The binder covers a mostly helical surface of its target, valyl-tRNA synthetase, where a stretch rich in lysine and arginine leads into a small nonpolar patch of valine and proline.

Target sequence: MIKQMTIALMLIAPGVLASQVDDTNNSIVEYATRTAKDYCHPSNTECVIEFSSKITAAFKDGQNDVEHRRMKEKTLSKRYEQRLNVTECVPSDKKYKEICASMVDRLVDSYNRGLNSK

Starting 69-residue minibinder: SNAEATMAFFQAIRDAADQVEDEDEAELLRDYLETMQDLYRKQGGKFSDDAREELQSLFQNWLQWIANP

Folding the sequences together gives this model.
């Protein structure tokens, strides 16, 4: 299966401090773009666009889950992380396992921001 | 066999979920099991040995997290 935007663009970029989250859509858009540029090669616009969308979706999922689920936030976060590990990383090629784990870490960070946004 | 090993692994997760007293933790394990069963079906009813070992490692990490959250 060619999932080029997830696999071909998985380069680990040096860290972005995930210290500022705003409740507005503008704040999450800036965070998602920055996070995607650190994960992707900055010149790969397709990777940046697609991963920004995934980061934004993860944030929204966190917001939704804290409002609609009775679980503790740490349990929700662990559940989200393990779903991604199973669905995204277990089926990935061996050479992409570390890059996939890095992707999951970033998605989980965004999800946690969503959990804490309200 | 591969299928038998996979079904035994799924049963071990189900058994663990049935023994966990905390409702949230039990739901966590059942959700993990459902996610893995969905992946198994999407892969044509077969996990490679590497994939099964990876999933077993994730399951052990869950058990450790549940014991020491």
């Amino acid at each position: 299966m060619i999932k080029q935007m997830t696999i071909a663009l998985m380069l680990i970029a040096p860290g972005v401090l995930a210290s500022q989250v705003d409740d507005t859509n503008n704040s999450i858009v800036e965070y998602a773009t920055r996070t995607a540029k650190d994960y992707c090669h900055p010149s790969n616009t397709e990777c940046v666009i697609e991963f920004s969308s995934k980061i934004t979706a993860a944030f929204k999922d966190g917001q939704n889950d804290v409002e609609h689920r009775r679980m503790k936030e740490k349990t929700l976060s662990k559940r989200y992380e393990q779903r991604l590990n199973v669905t995204e990383c277990v089926p990935s090629d061996k050479k992409y396992k570390e890059i996939c784990a890095s992707m999951v870490d970033r998605l989980v960070d965004s999800y946690n921001r969503g959990l804490n946004s309200k | 066999s591969n299928a038998e090993a996979t079904m035994a692994f799924f049963q071990a997760i189900r058994d663990a979920a049935d023994q966990v007293e905390d409702e949230d933790e039990a739901e966590l394990l059942r959700d993990y099991l459902e996610t893995m069963q969905d992946l198994y079906r999407k892969q044509g009813g077969k996990f490679s040995d590497d994939a099964r070992e990876e999933l077993q490692s994730l399951f052990q990490n869950w058990l450790q997290w549940i014991a020491n959250p």

All structures and effects on binding here are computed predictions, not measurements.

The binder meets this surface with its second and third helices. Mutations are always in the binder, and residues numbered 70 or higher are always the target's. Each mutant is made from and compared with the baseline, the best design so far.

## Mutant 1: Ala51→Tyr

Put simply, Ala51→Tyr is predicted to make no real difference to binding. In the third helix, alanine only grazes target Val90, while tyrosine rests against it. Binder Leu39 loses its contact with the same valine, which may offset the gain. The baseline stays.

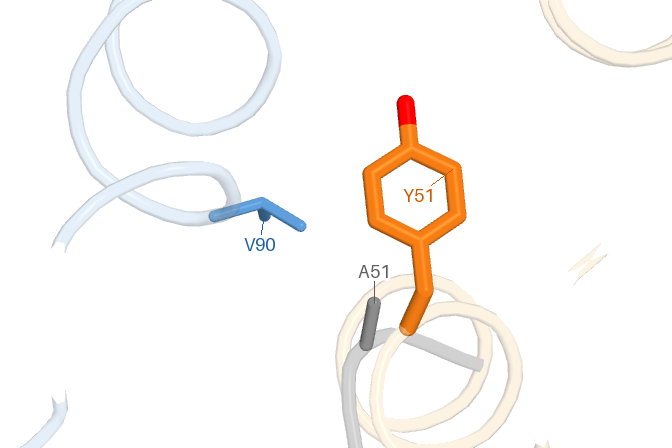
Ala51→Tyr beside target Val90, with the old side chain gray, the new one orange and target residues blue. In every panel, a dashed line is a polar contact in that particular model; only those that persist from model to model count as bonds in the text.

## Mutant 2: Arg52→Leu and Pro69→Gln

Arg52→Leu with Pro69→Gln leaves the design a stronger predicted binder. At the binder's C-terminus, proline makes no lasting contact, whereas the glutamine hydrogen-bonds to target Lys74. Position 52, in the third helix, has no steady partner before or after. The new bond may help, but neither mutation is tested alone. Both enter the baseline.

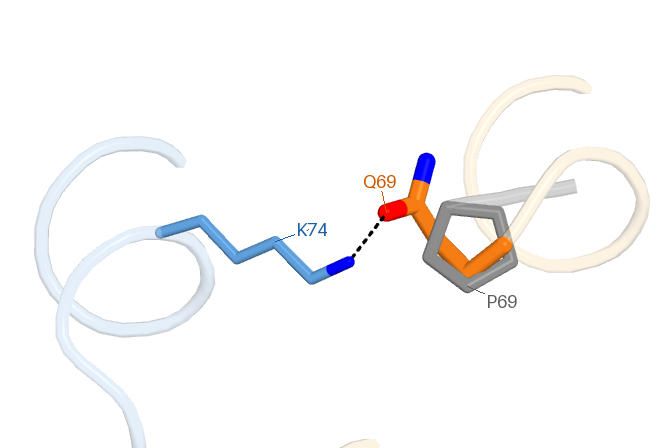
Pro69→Gln beside target Lys74.

## Mutant 3: Asp22→Ala and Trp65→Arg

The variant with Asp22→Ala and Trp65→Arg shows poorer predicted binding. Trp65, in the third helix, lies against target Lys74 and Lys78. Arginine replaces that packing with a positive charge near Lys78, a plausible source of repulsion. Loop residue 22 also loses a faint contact with target Lys72 and may share the blame. Neither is kept.

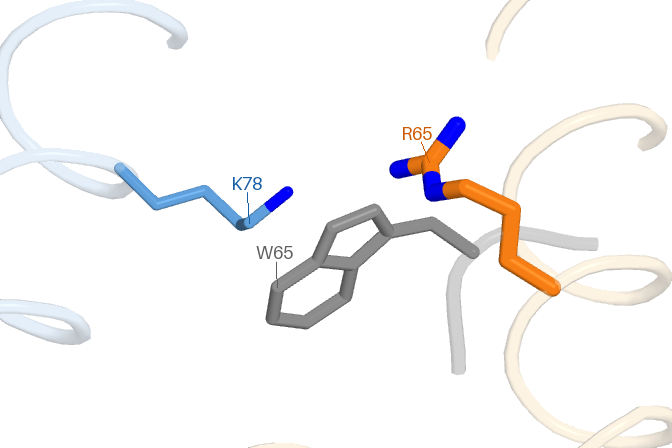
Trp65→Arg near target Lys78, with the old binder laid onto the new pose.

## Mutant 4: Asp24→Tyr and Gln43→Leu

With Asp24→Tyr and Gln43→Leu, both in the second helix, the modelled binder appears to bind about as tightly. Asp24 touches target Met71 and hydrogen-bonds to the Lys72 backbone, while tyrosine leans on Arg70 instead, perhaps an even trade. Position 43 gives up only a glancing contact with target Pro91. The baseline stays.

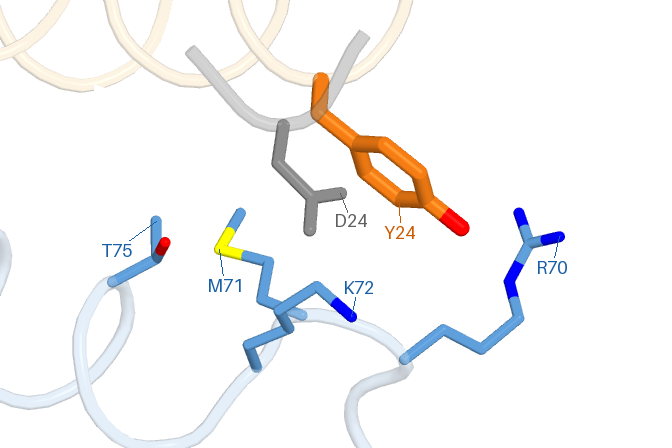
Asp24→Tyr among target Arg70, Met71, Lys72 and Thr75.

## Mutant 5: Asp24→Gln and Leu28→Tyr

Together, Asp24→Gln and Leu28→Tyr are predicted to make this binder stick less tightly. Gln24 still touches target Met71 and bonds to the backbone of Arg70 instead of Lys72. In the second helix, Leu28 spans target Thr75 and Arg79, but tyrosine keeps only Arg79. A poor fit for the hydroxyl-bearing ring is plausible, though its effect is not isolated. Both are dropped.

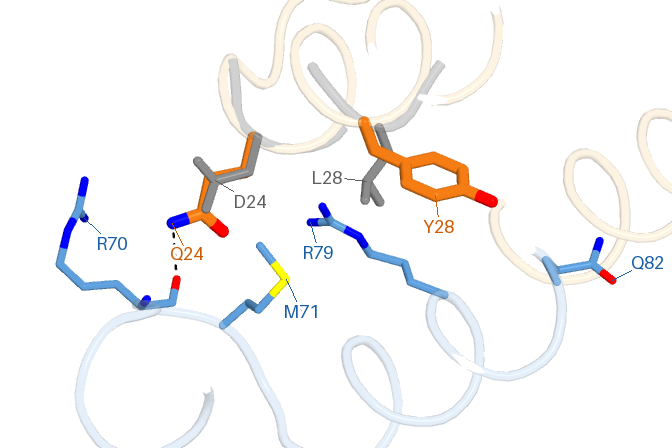
Asp24→Gln and Leu28→Tyr with target Arg70, Met71, Arg79 and Gln82, the old binder laid onto the new pose.

## Mutant 6: Asp24→Tyr

Asp24→Tyr alone leaves an equally good predicted binder. Tyrosine keeps the contact with target Met71 and exchanges the Lys72 backbone bond for one to Thr75. A negative charge therefore seems dispensable here, despite the basic surroundings. The baseline keeps Asp24.

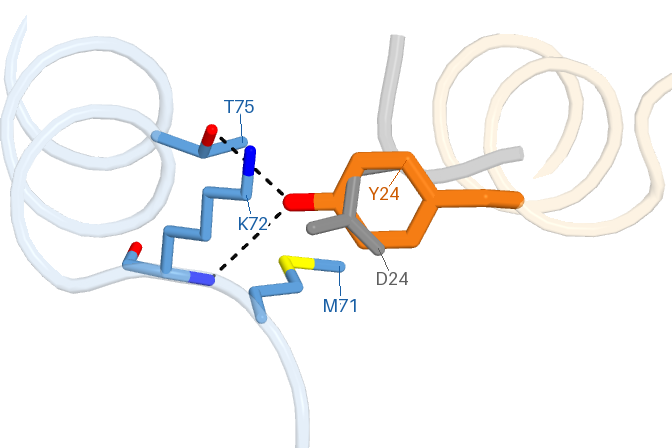
Asp24→Tyr with target Met71, Lys72 and Thr75.

## Mutant 7: Trp62→Ile

The Trp62→Ile variant shows better predicted binding. In the third helix, tryptophan touches target Lys78, Arg79 and Gln82, and isoleucine only Gln82. Other binder residues gain, however: Asp24 reaches Thr75, Leu28 reaches Lys78, and Asn61 hydrogen-bonds to Lys78. The smaller side chain probably lets its neighbours settle against the target helix. Ile62 joins the baseline.

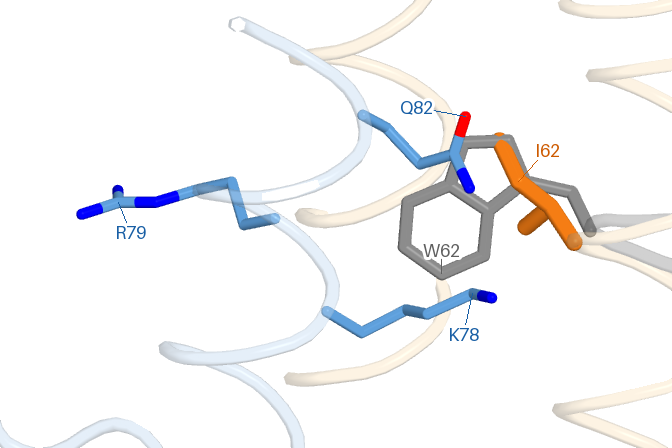
Trp62→Ile facing target Lys78, Arg79 and Gln82.

## Mutant 8: Gln43→Leu and Trp65→Phe

With Gln43→Leu and Trp65→Phe, the binder is expected to hold the target about as tightly. Phenylalanine covers target Lys74, Thr75 and Lys78 as tryptophan does, suggesting that one ring is enough to lie along the lysines' hydrocarbon stems. Position 43 again loses its marginal contact with target Pro91. Neither is carried forward.

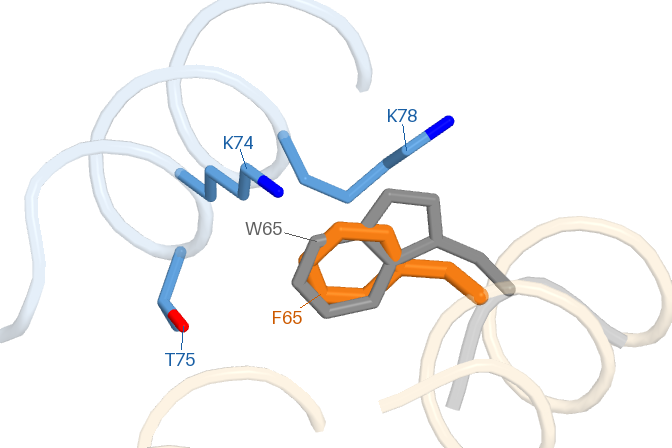
Trp65→Phe against target Lys74, Thr75 and Lys78.

## Mutant 9: Glu27→Asp and Gln43→Glu

Put simply, Glu27→Asp and Gln43→Glu leave the modelled binder sticking much as before. The shorter acid at 27, in the second helix, only brushes target Met71, where glutamate rests against it. Glu43 hardly reaches target Pro91, like the glutamine it replaces. Both positions look peripheral, and the baseline stays.

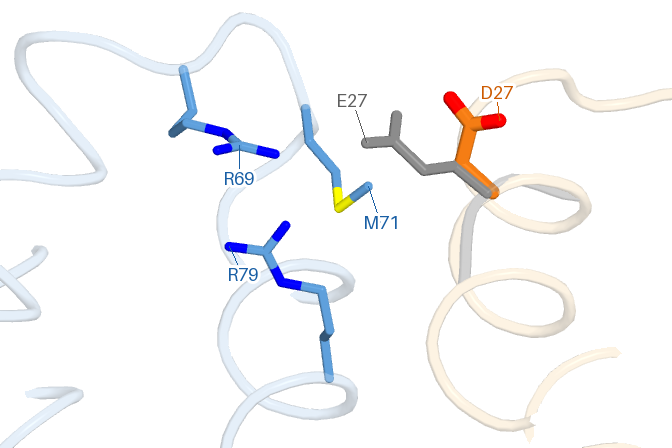
Glu27→Asp with target Arg69, Met71 and Arg79.

## Mutant 10: Glu54→Met

Glu54→Met leaves the design an equally good binder in the prediction. Glu54, in the third helix, touches target Val90 and forms a salt bridge with Lys97. Methionine loses the charge pair but still touches both residues and adds Cys89, so nonpolar contact may compensate. The baseline keeps Glu54.

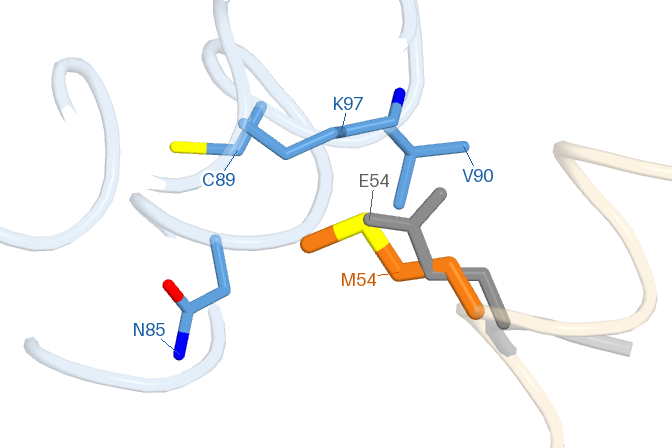
Glu54→Met among target Asn85, Cys89, Val90 and Lys97.

## Mutant 11: Asn61→Gln and Ile62→Leu

The variant with Asn61→Gln and Ile62→Leu shows essentially unchanged predicted binding. The longer amide at 61 loses the hydrogen bonds to target Lys78 and Gln82, while leucine keeps the Gln82 contact and adds Lys78. Either the changes cancel or those bonds contribute little. Neither is kept.

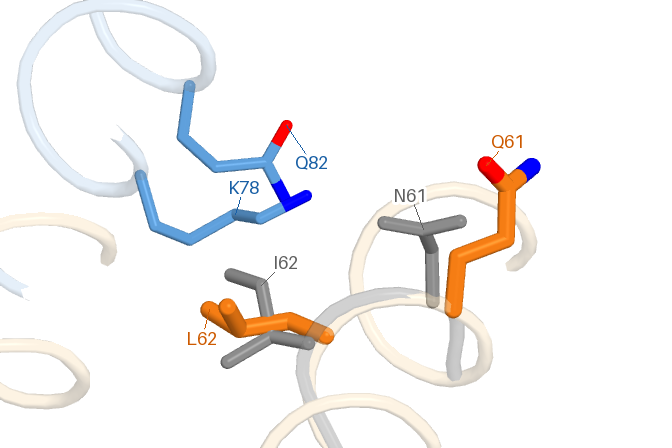
Asn61→Gln and Ile62→Leu beside target Lys78 and Gln82.

## Mutant 12: Asn61→Asp and Trp65→Phe

With Asn61→Asp and Trp65→Phe, the modelled binder appears to bind just as tightly. Aspartate keeps the hydrogen bond to target Gln82 and makes a salt bridge with Lys78, but it also sits near Glu81, so repulsion may offset attraction. Phe65 retains the tryptophan's partners. The baseline stays.

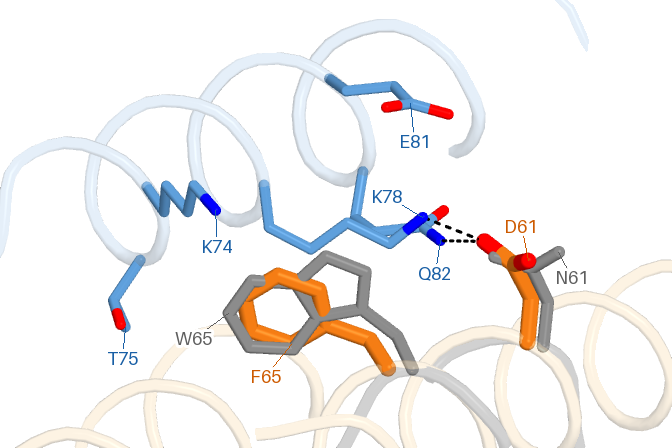
Asn61→Asp and Trp65→Phe with target Lys74, Thr75, Lys78, Glu81 and Gln82.

## Mutant 13: Leu28→Ile and Tyr32→Phe

Leu28→Ile and Tyr32→Phe are predicted to let this binder stick as before. Isoleucine meets target Thr75, Lys78 and Arg79, as leucine does. One turn along the second helix, Phe32 keeps tyrosine's contact with target Val86, suggesting that the hydroxyl is unnecessary against this nonpolar partner. Neither is carried forward.

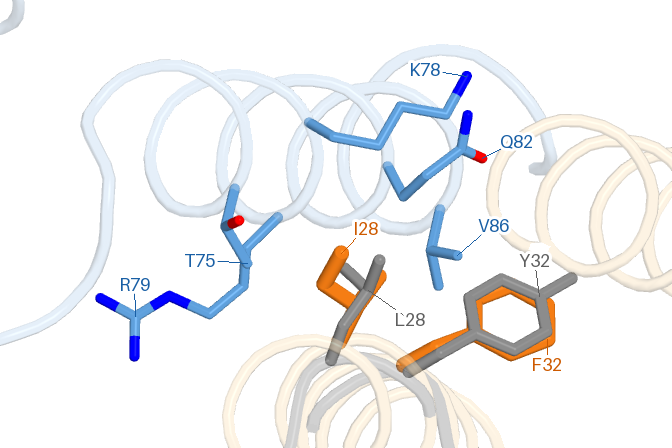
Leu28→Ile and Tyr32→Phe with target Thr75, Lys78, Arg79, Gln82 and Val86.

## Mutant 14: Leu39→Tyr and Ile62→Tyr

Leu39→Tyr with Ile62→Tyr leaves a weaker predicted binder. Leu39, in the second helix, covers target Val86, Val90 and Pro91, and tyrosine loses Val90. Tyr62 touches target Lys78 as well as Gln82, but binder Asn61 loses both hydrogen bonds and Trp65 parts from Thr75. Renewed crowding at 62 would fit the tryptophan result, although either mutation could be responsible. Both are dropped.

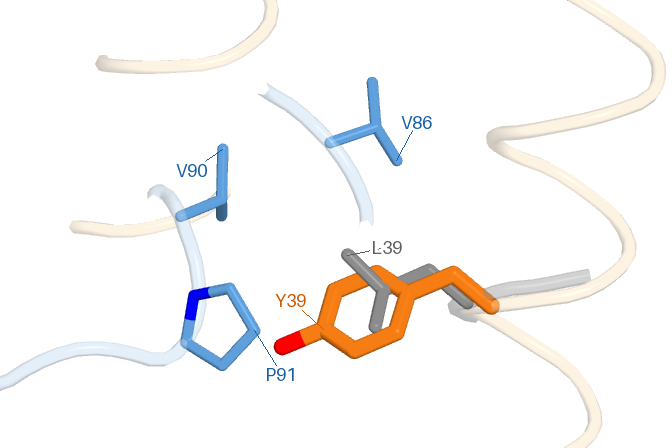
Leu39→Tyr over target Val86, Val90 and Pro91.

## Mutant 15: Leu28→Lys

The Leu28→Lys variant shows far poorer predicted binding. The complex cannot be modelled reliably, so the new contacts are unknown. Leucine sits among target Thr75, Lys78 and Arg79, where lysine would presumably sacrifice nonpolar packing and face two like charges. The baseline keeps Leu28.

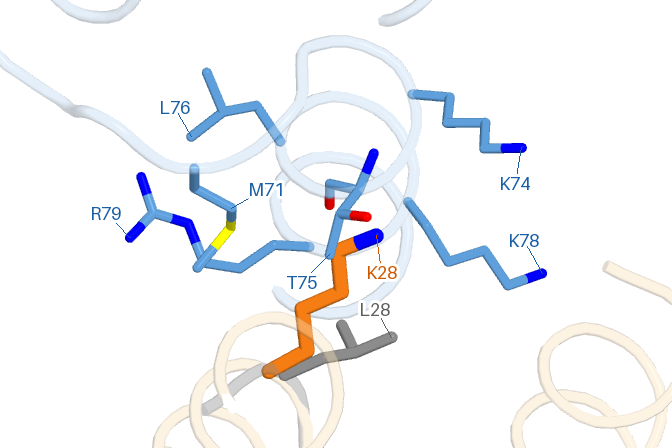
Leu28→Lys laid onto the baseline's pose, with target Met71, Lys74, Thr75, Leu76, Lys78 and Arg79.

## Mutant 16: Trp65→Phe

With Trp65→Phe alone, the binder is expected to bind about as tightly. Either ring system covers target Lys74, Thr75 and Lys78. Binder Leu58 gains contact with Gln82, while Asp24 leaves Thr75 and Gln69 loses its hydrogen bond to Lys74, suggesting that this terminal bond is not essential. The baseline keeps Trp65.

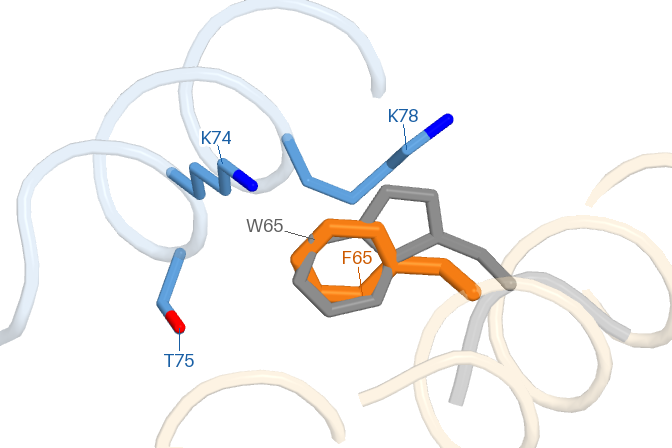
Trp65→Phe beside target Lys74, Thr75 and Lys78.

## Mutant 17: Leu28→Trp

Put simply, Leu28→Trp is predicted to make this binder stick far less tightly. Tryptophan touches the same target residues as leucine, so its own contacts do not explain the drop. Nearby, binder Asp22 loses a salt bridge to target Lys72, and Asp24 loses both its Lys72 backbone bond and its Thr75 contact. The bulky ring may pry this end of the interface open. It is not kept.

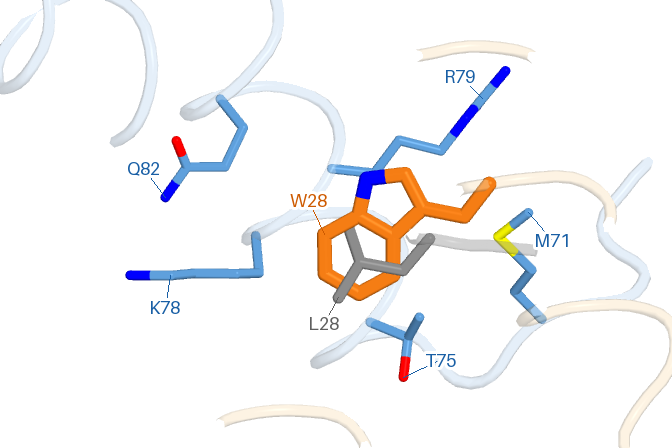
Leu28→Trp among target Met71, Thr75, Lys78, Arg79 and Gln82.

## Mutant 18: Leu28→Phe and Tyr32→Phe

Leu28→Phe with Tyr32→Phe leaves an equally good predicted binder. Phe28 keeps leucine's contacts with target Thr75, Lys78 and Arg79 and adds Gln82, while Phe32 stays on Val86. Position 28 thus seems to accept a ring that is nonpolar and smaller than tryptophan's. The baseline stays.

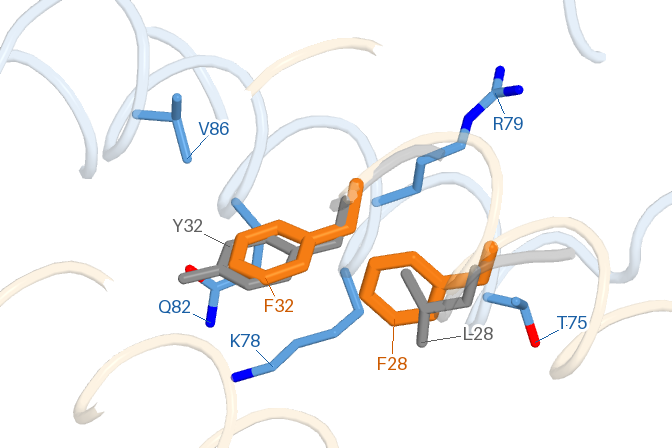
Leu28→Phe and Tyr32→Phe with target Thr75, Lys78, Arg79, Gln82 and Val86.

## What the predictions favor

The best design overall is mutant 7, which carries Arg52→Leu, Trp62→Ile and Pro69→Gln. It is predicted to bind far better than the start, and its interface is modelled with confidence.

Final sequence: SNAEATMAFFQAIRDAADQVEDEDEAELLRDYLETMQDLYRKQGGKFSDDALEELQSLFQNILQWIANQ

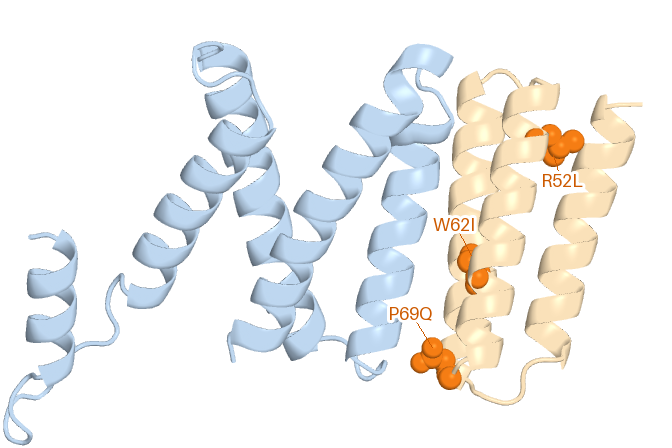
The final complex, with the target pale blue, the binder pale orange and side chains that differ from the start as orange spheres.

Although this surface is rich in positive charge, the predictions favor nonpolar side chains of the right size at its center. Binder position 28, facing target Thr75, Lys78 and Arg79, suits leucine, and accepts isoleucine or phenylalanine alongside Phe32. Position 62, against target Gln82, favors isoleucine over tryptophan and appears to accept leucine. Position 65 suits tryptophan or phenylalanine across target Lys74 and Lys78.

Binder Tyr32, Leu39 and Leu55 cover the target's nonpolar patch around Val86, while binder acids at 22, 23, 31 and 54 pair with its basic residues. Positions 24, 27, 43, 51, 54 and 61 tolerate some variation without predicted gain, and binder Leu52 and Gln69 are favored as a pair.

The predictions argue most strongly against lysine or tryptophan at 28. Arginine at 65, alanine at 22 and tyrosine at 28, 39 or 62 are also best avoided, though each is seen only alongside a second mutation.